Target, a TlpA family protein disulfide reductase from Chitinophaga: MKKYLLYILLCCMFTYMQGFSNTRYAAISGDTLLNTPAPRFTMLDTRGKAVSLTDYKGRILVVCFWSTWCYYCHKDFPMINKVMQRYANDTTVAFLFVDTREKSEQYRDLVQKDLARFKYNFHVVFDEKGKDGNQNMYYNEFGTIGLPTRFIIDGNMNIRQKFIGYDPRLTEEEAAAVFVRSIEAVRK

Starting nanobody, numbered sequentially along its chain: QVQLQESGGGLVQAGGSLRLSCAASGRIDSIILMGWFRQAPGTEREFVAAILWDTGSAYYADSVKGRFTISIDKAKNTVYLQMNSLKPEDTAVYYCAALEELAGGRFTRYWGQGTQVTVSS

A model of the two together, with the target as the first chain:
């Protein structure tokens, strides 16, 4: 009886831990074709400046949801930076990184440490408090179901594609190529 | 049902050049990316270069940038890898690869049989 209870508890804990970490293999580069209005947002960036969806009207906007504690977000960043570099001189494509679901009250400091460590030029905005009081308002409004998740929003402010998670089967270069292809498909 | 046929491998002195070819046949309509990987004995297969089929945009591993050039001939369904300034470290079996996009944002990769490239000192 006690021995089986211990196995059941360990099994439940293992299953629970696996549930939190299982997004890595469900992390299919989801080329889900969408055409739905993006949630209207206004968020503050790292300098306290308000950034709104309407600031990007007429441009393609890539929105990347991430957290400082998100291991697979960090694994995804080199590929995203490679894509950003390909668009560095293209004013019709913009990238916005939404810091969300932070567990620490010091997350602004943690974000600054991450940005300095990566040395990538990410435009970071902070998600707002949702109805439950947690930093997840636009994470929830976008229907995000895990991290990392990124969206491609067209010039008419419609979500066109959603990419959930990190795919370890693709190389950084392959993933970048696929992502550039997805951005260019939206331009049409 | 995608078949990839490599050619152009061989023995070359350091500093020399080789051109690899990969002809694709079969059900290729869903192929979005073609490229090259390489594998030296006792190592994992590593990415070398890739090219988007529809746009011709090219991607390279850092170790080959500026020395290798990937290109396509859509009429022949063929991808080329021009390898210049070859080094002994480039010695490997080179595999052609094609990436097929599947429903639900999934991918499958096809491999050629490989062609040996040997760079002598």
């Amino acid at each position: 009886m006690k021995k089986y209870l211990l196995y059941i508890l360990l099994c439940c804990m293992f299953t629970y831990m696996q549930g939190f970490s299982n997004t890595r293999y469900a992390a299919i580069s989801g080329d889900t074709l969408l055409n739905t209005p993006a949630p209207r947002f206004t968020m503050l960036d790292t300098r306290g400046k308000a950034v709104s969806l309407t600031d990007y009207k007429g441009r393609i906007l890539v929105v990347c949801f991430w957290s400082t504690w998100c291991y697979y977000c960090h694994k995804d960043f080199p590929m995203i930076n490679k894509v950003m570099q390909r668009y560095a001189n293209d004013t019709t494509v913009a990238f916005l990184f939404v810091d969300t679901r932070e567990k620490s009250e010091q997350y602004r400091d943690l974000v600054q440490k991450d940005l300095a460590r990566f040395k990538y030029n990410f435009h970071v905005v902070f998600d707002e408090k949702g109805k439950d009081g947690n930093q997840n308002m636009y994470y929830n409004e976008f229907g995000t179901i895990g991290l990392p998740t990124r969206f491609i929003i067209d010039g008419n402010m419609n979500i066109r594609q959603k990419f959930i998670g990190y795919d370890p089967r693709l190389t950084e270069e392959e993933a970048a190529a696929v992502f550039v292809r997805s951005i260019e498909a939206v331009r049409k | 049902q995608v078949q990839l046929q490599e050619s152009g491998g061989g023995l070359v002195q350091a500093g020399g050049s080789l051109r690899l070819s990969c002809a694709a046949s079969g059900r290729i309509d869903s192929i979005i990316l073609m490229g090259w990987f390489r594998q030296a004995p006792g190592t994992e297969r590593e990415f070398v270069a890739a090219i988007l089929w529809d746009t011709g945009s090219a991607y390279y591993a850092d170790s080959v940038k500026g020395r290798f050039t990937i290109s396509i001939d859509k009429a022949k369904n063929t991808v080329y890898l021009q390898m210049n300034s070859l080094k002994p470290e480039d010695t490997a079996v080179y595999y052609c690869a094609a990436l097929e996009e599947l429903a639900g944002g999934r991918f499958t990769r096809y491999w050629g049989q490989g062609t040996q490239v040997t760079v002598s000192s």

All structures and binding outcomes here are predicted rather than measured.

What happens with L52->W in the binder's CDR2?

Prediction: The substitution is computed to be strongly unfavorable. L52 lies against A177 and R181 on a target helix, and with tryptophan the binder cannot be placed reliably. The large ring may not fit where leucine does. The starting design remains the current lead.

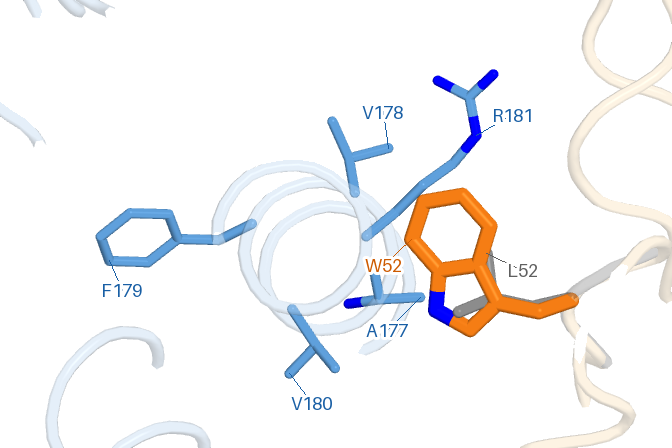
L52->W on the earlier pose, with the old side chain gray, the new one orange and target residues, including A177 and R181, blue. Throughout, dashed lines are the polar contacts of just the one model drawn; the text goes by what most predictions agree on, which may be fewer bonds.

How do E101->R and G105->N fare together in CDR3?

Prediction: The pair is computed to be roughly neutral and is not kept. Binder E101 forms a salt bridge with target R181 but sits near the like-charged D31; arginine instead puts a positive charge beside R181. Position 105 only grazes the target, before and after. These contacts do not explain why losing the bridge costs so little.

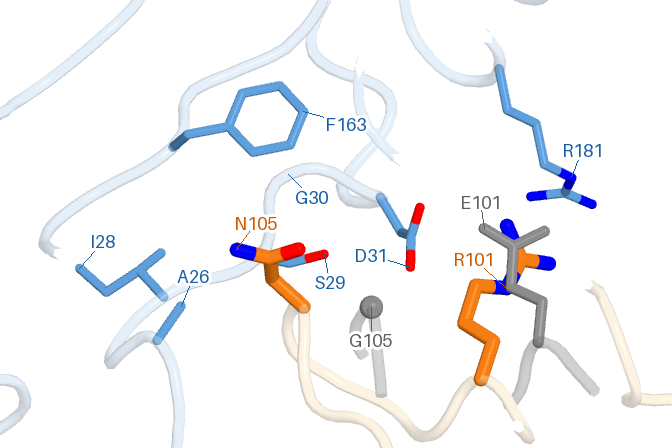
E101->R and G105->N with target I28, S29, D31 and R181.

What about combining L52->H and Y59->H in CDR2 with G105->S in CDR3?

Prediction: This variant is computed to be highly unfavorable and is dropped. In the current lead, L52 meets target A177 and R181, Y59 meets R86, A176 and A177, and G105 makes little contact. The variant has no dependable pose. Polar histidines may suit the alanine patch poorly, though no substitution is tested alone.

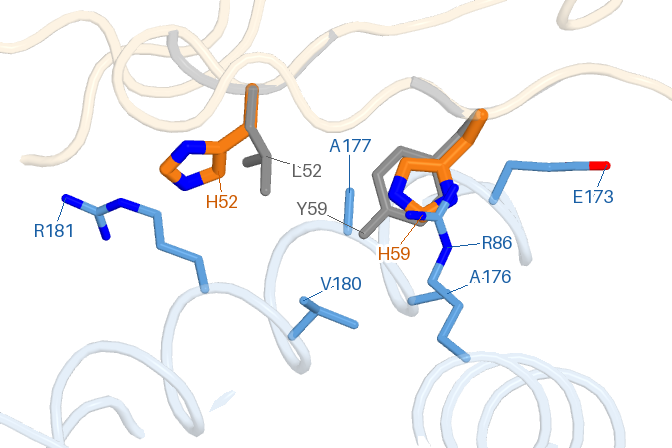
L52->H and Y59->H on the earlier pose, with target R86, A176, A177 and R181.

What do G104->Y and F107->Y do in CDR3?

Prediction: Together they are computed to be favorable, and the variant becomes the current lead. G104 only brushes target G30, whereas Y104 lies against target D31, T32, L33 and Q161 and hydrogen bonds to Q161. Y107 keeps phenylalanine's contacts with target L170 and V178 but loses S29. Elsewhere, binder R106 reaches target Y25, and binder E101 is no longer close to the acidic D31. Any of these changes could help, so neither tyrosine can take the credit alone.

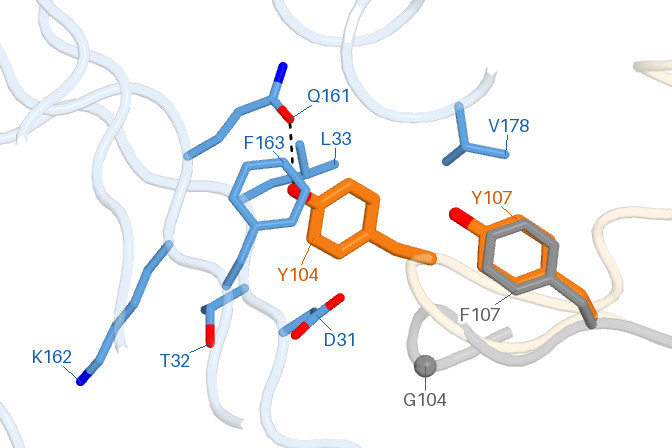
G104->Y and F107->Y on the new pose, with target D31, T32, Q161 and V178.

What is the effect of S57->E in CDR2?

Prediction: Glutamate here is computed to be favorable and joins the current lead. Serine scarcely reaches target R86, while the longer, negatively charged side chain rests against it and forms a salt bridge. The pose shifts: binder A58 loses its backbone hydrogen bond to R86, and binder Y59 loses contact with R86 and A176. The new charge pair probably outweighs those losses.

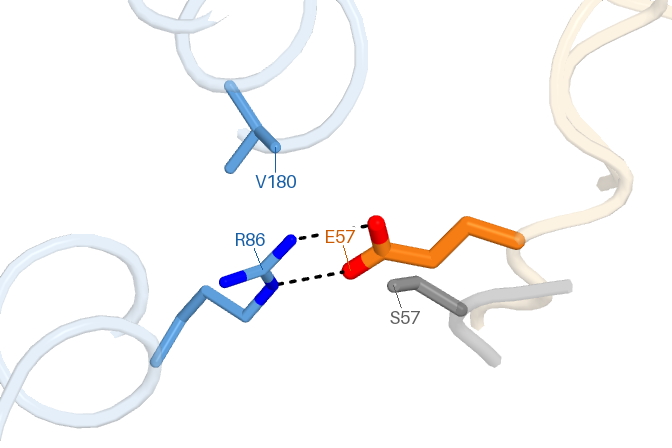
S57->E with target R86 and V180.

How does the binder respond to I32->V and M34->R in CDR1, plus G105->N in CDR3?

Prediction: The combination is computed to be favorable, so all three are carried forward. V32 touches target R181 as isoleucine does, and position 34 has no lasting target contact in either form. N105 rests on target F163, where glycine has no consistent partner. The pose moves again, and binder Y104 picks up packing against target D31 and T32. A closer CDR3 fit may contribute, but G105->N is not isolated here and brought no gain earlier alongside E101->R.

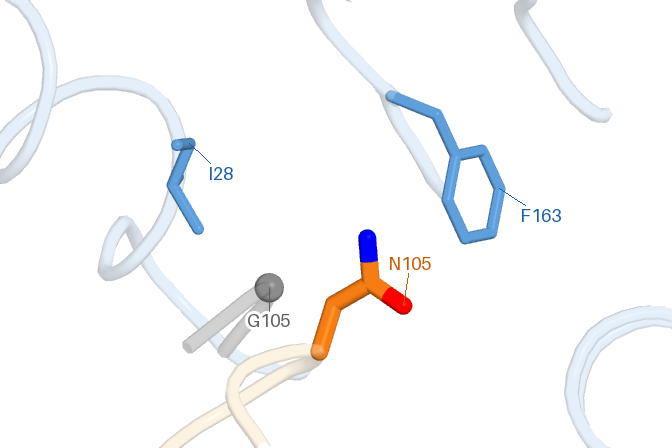
G105->N with target I28 and F163.

What follows from S30->G in CDR1 with Y104->P and R106->I in CDR3?

Prediction: The set is computed to be sharply unfavorable, leaving the current lead in place. Beforehand, Y104 engages target D31, T32, Q161 and F163, R106 skims Y25 and I28, and S30 has no regular partner. Afterward, no reliable pose emerges. Proline restricts the backbone and might distort CDR3, although the other two substitutions could also matter.

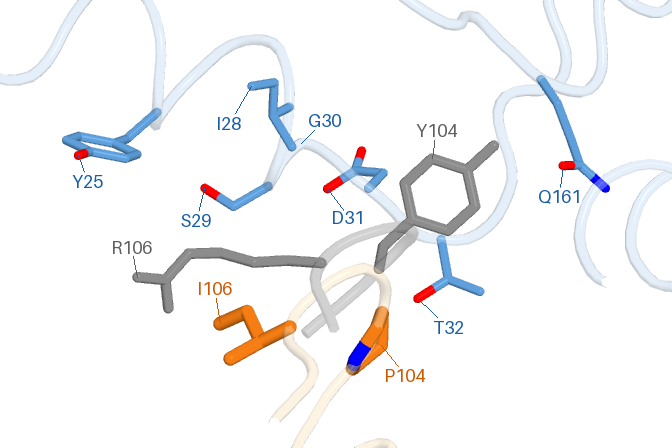
Y104->P and R106->I on the earlier pose, with target Y25, I28, D31 and Q161.

What if each CDR takes one substitution: R34->M, W53->T and T108->Q?

Prediction: Their net effect is computed to be about neutral, and none is adopted. Neither the old nor the new residues hold a contact with the target, which probably explains the tolerance. Binder K65 also leaves the vicinity of the like-charged target K82, without evident benefit.

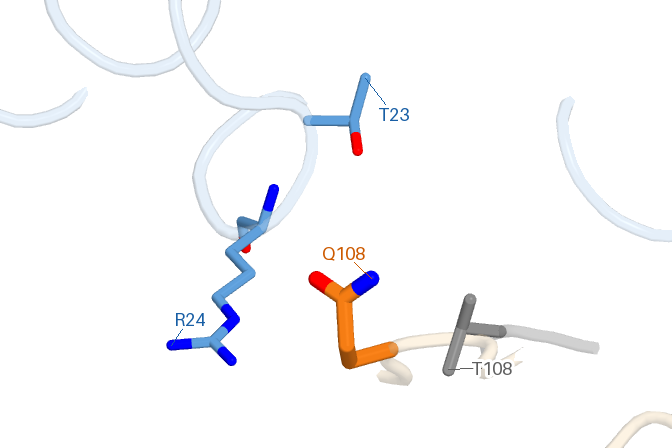
T108->Q with target T23 and R24.

How does a variant with V32->A in CDR1, E57->R in CDR2 and Y104->G in CDR3 compare?

Prediction: It is computed to be very unfavorable and is set aside. A32 still touches target R181. R57 still lies against target R86, but like charges replace the salt bridge. G104 gives up the tyrosine's contacts and just grazes target T32, while binder N105 gains a hydrogen bond to Q161. Repulsion from R86 would fit the S57->E result, though its share of the loss is unknown.

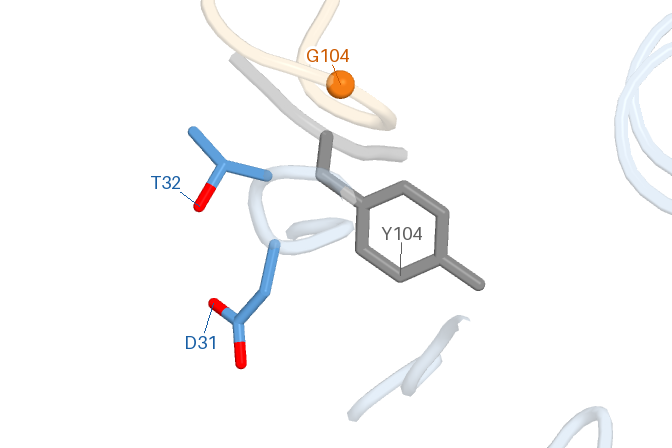
Y104->G on the new pose, with target D31 and T32.

What does L102->I do in CDR3?

Prediction: The swap is computed to be essentially neutral, so leucine stays. Neither isomer makes persistent contact with the target, and their similar size and hydrophobicity presumably leave the loop much as it is.

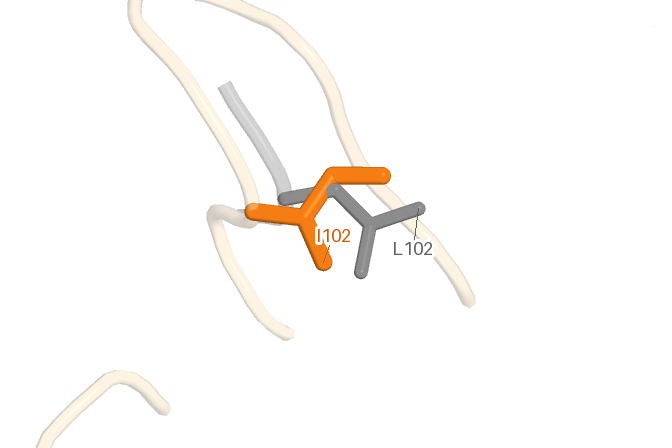
L102->I, with no target residue near enough to draw.

What comes of pairing Y59->L in CDR2 with E101->D in CDR3?

Prediction: This pairing is computed to be strongly unfavorable and is not retained. L59 still meets target A177, and D101 keeps the salt bridge to R181. Elsewhere, binder Y104 loses its packing and hydrogen bond with target Q161, binder N105 gains a hydrogen bond to the backbone of target K162, and binder K65 moves away from target K82. Both new side chains are smaller and might fit less snugly, but the contacts do not clearly account for so large a drop.

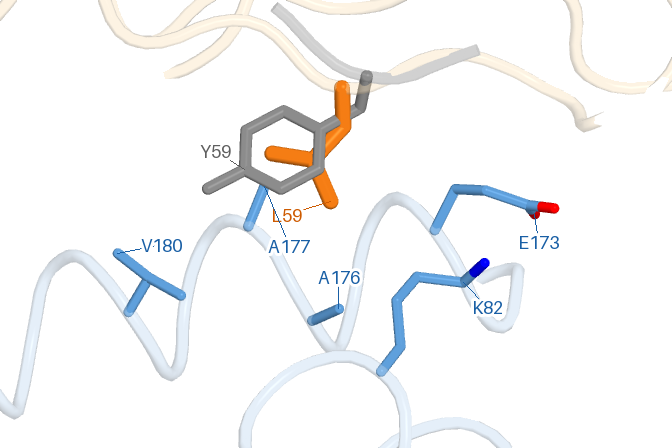
Y59->L with target E173, A176, A177 and V180.

And Y59->R in CDR2 with Y107->W in CDR3?

Prediction: These are computed to be highly unfavorable, and both tyrosines stay. Y59 covers target A177 and Y107 covers L170 and V178, but the variant cannot be positioned with confidence. Added charge at the first nonpolar patch or added bulk at the second could be responsible.

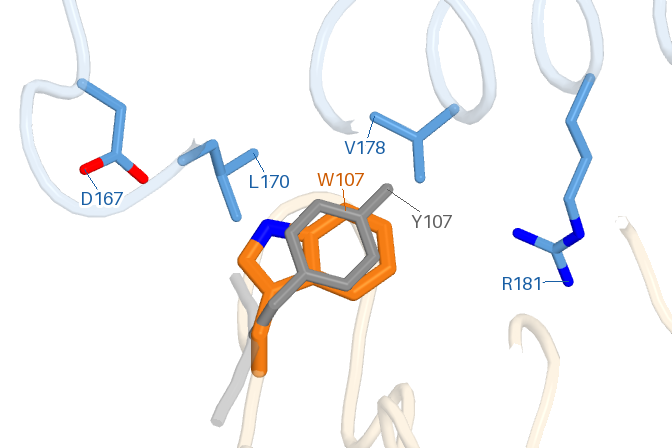
Y107->W on the earlier pose, with target L170 and V178.

How does Y104->S in CDR3 fare on its own?

Prediction: Serine is computed to be about neutral, and the current lead is unchanged. Of the tyrosine's contacts with target D31, T32, Q161 and F163, only D31 remains. Meanwhile, binder Y107 gains a backbone hydrogen bond to target R169, and binder K65 draws away from target K82. Either these changes compensate, or the ring and its hydrogen bond to Q161 matter less than their broad footprint suggests.

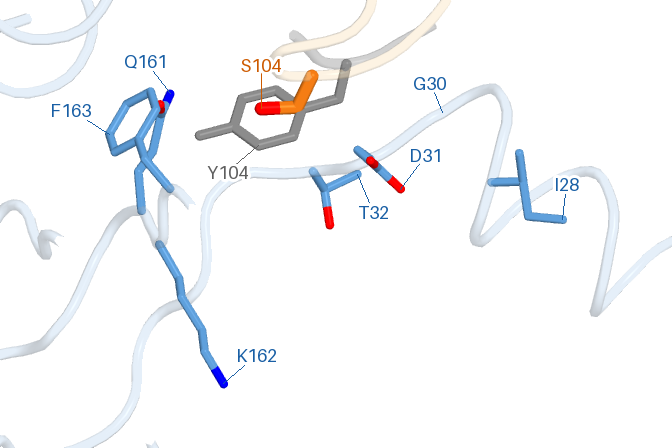
Y104->S with target D31, T32, Q161 and F163.

What results from W53->T in CDR2 and T108->R in CDR3?

Prediction: The outcome is computed to be close to neutral, and neither is kept. Both positions lack stable target contacts before and after, which may be why removing a large ring and adding a charge make little difference.

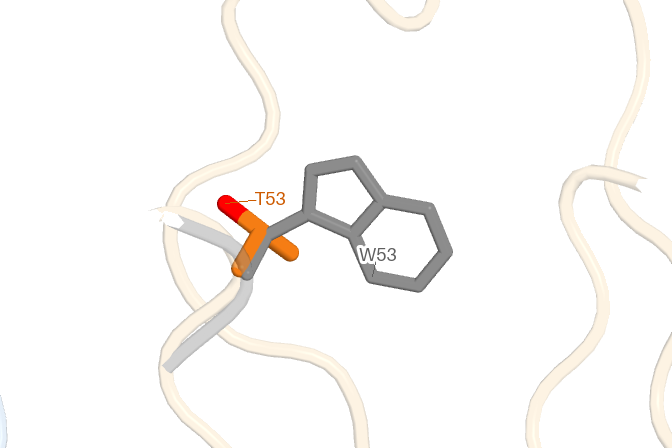
W53->T on the new pose, with no target residue close enough to show.

What happens when L33->W in CDR1 accompanies L52->V in CDR2?

Prediction: The variant is computed to be severely unfavorable and is discarded. The binder's two leucines share target A177, with L33 also meeting E174 and L52 meeting R181. Once they are replaced, the binding pose is uncertain. Tryptophan may crowd the helix, or the shorter, beta-branched valine may fail to cover it.

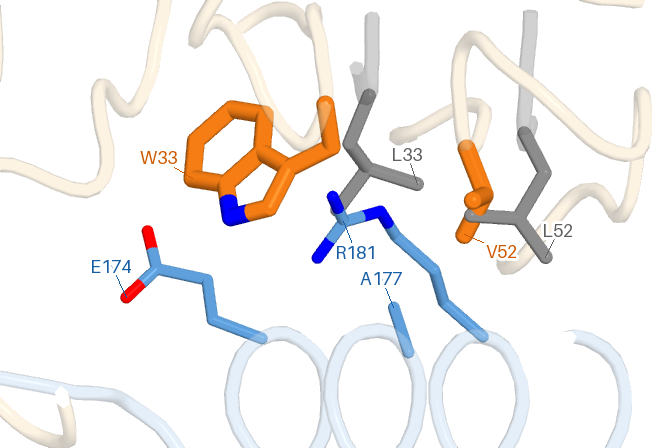
L33->W and L52->V with target E174, A177 and R181.

How do L52->Y in CDR2 and L99->A and Y107->R in CDR3 act together?

Prediction: As a group they are computed to be strongly unfavorable, so the current lead stands. In that lead, L52 sits on target A177 and R181, L99 on L170, and Y107 on L170 and V178. The variant yields no trustworthy pose. Extra bulk at 52, lost packing at 99 and charge at 107 are all plausible causes.

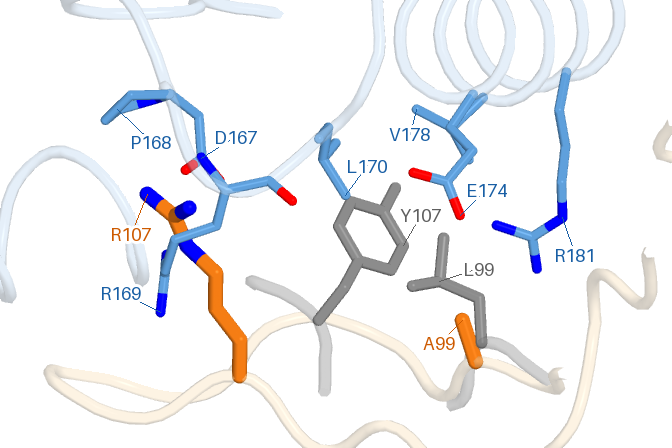
L99->A and Y107->R on the earlier pose, with target L170, E174 and V178.

The best design overall carries I32->V, M34->R, S57->E, G104->Y, G105->N and F107->Y, and is computed to be far more favorable than the start, with a confidently predicted interface.

Final sequence: QVQLQESGGGLVQAGGSLRLSCAASGRIDSIVLRGWFRQAPGTEREFVAAILWDTGEAYYADSVKGRFTISIDKAKNTVYLQMNSLKPEDTAVYYCAALEELAYNRYTRYWGQGTQVTVSS

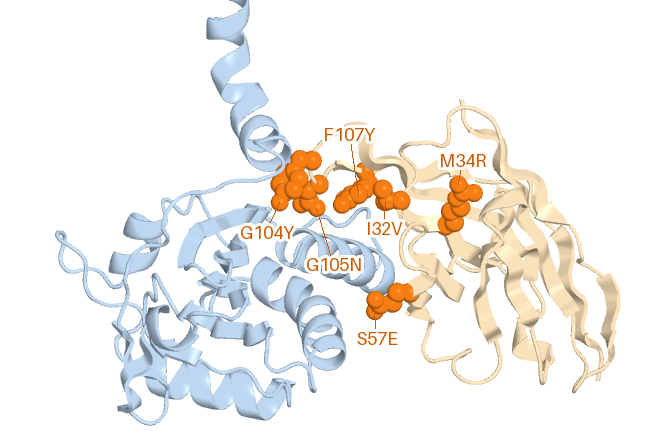
The final complex, with the target pale blue, the binder pale orange and side chains that differ from the start as orange spheres.

The predictions favor a binder that covers the target from L170 to R181 with well-fitted nonpolar and aromatic side chains. Binder L33, L52 and Y59 surround target A177, V32 meets R181, framework F37 and F47 lie on T171 and E174, and L99 and Y107 cover L170. Leucine is the safest choice at 52, where tryptophan alone is computed to be strongly unfavorable. Every variant that changes 33, 59 or 99, or puts tryptophan or arginine at 107, also fares badly, though always with other substitutions present.

Around this core, the favored design pairs opposite charges. Glutamate at binder position 57, facing target R86, has the clearest support. Binder R109 bridges to target E174 but is never varied, and binder E101 bridges to target R181, although one variant loses that bridge at little cost. In CDR3, Y104 and N105 extend toward target Q161 and F163, with serine serving about as well at 104. Binder positions 34, 53, 102 and 108 tolerate the substitutions tried. The predictions argue against crowding or shrinking the core side chains and, more tentatively, against positive charge at 57 or proline at 104.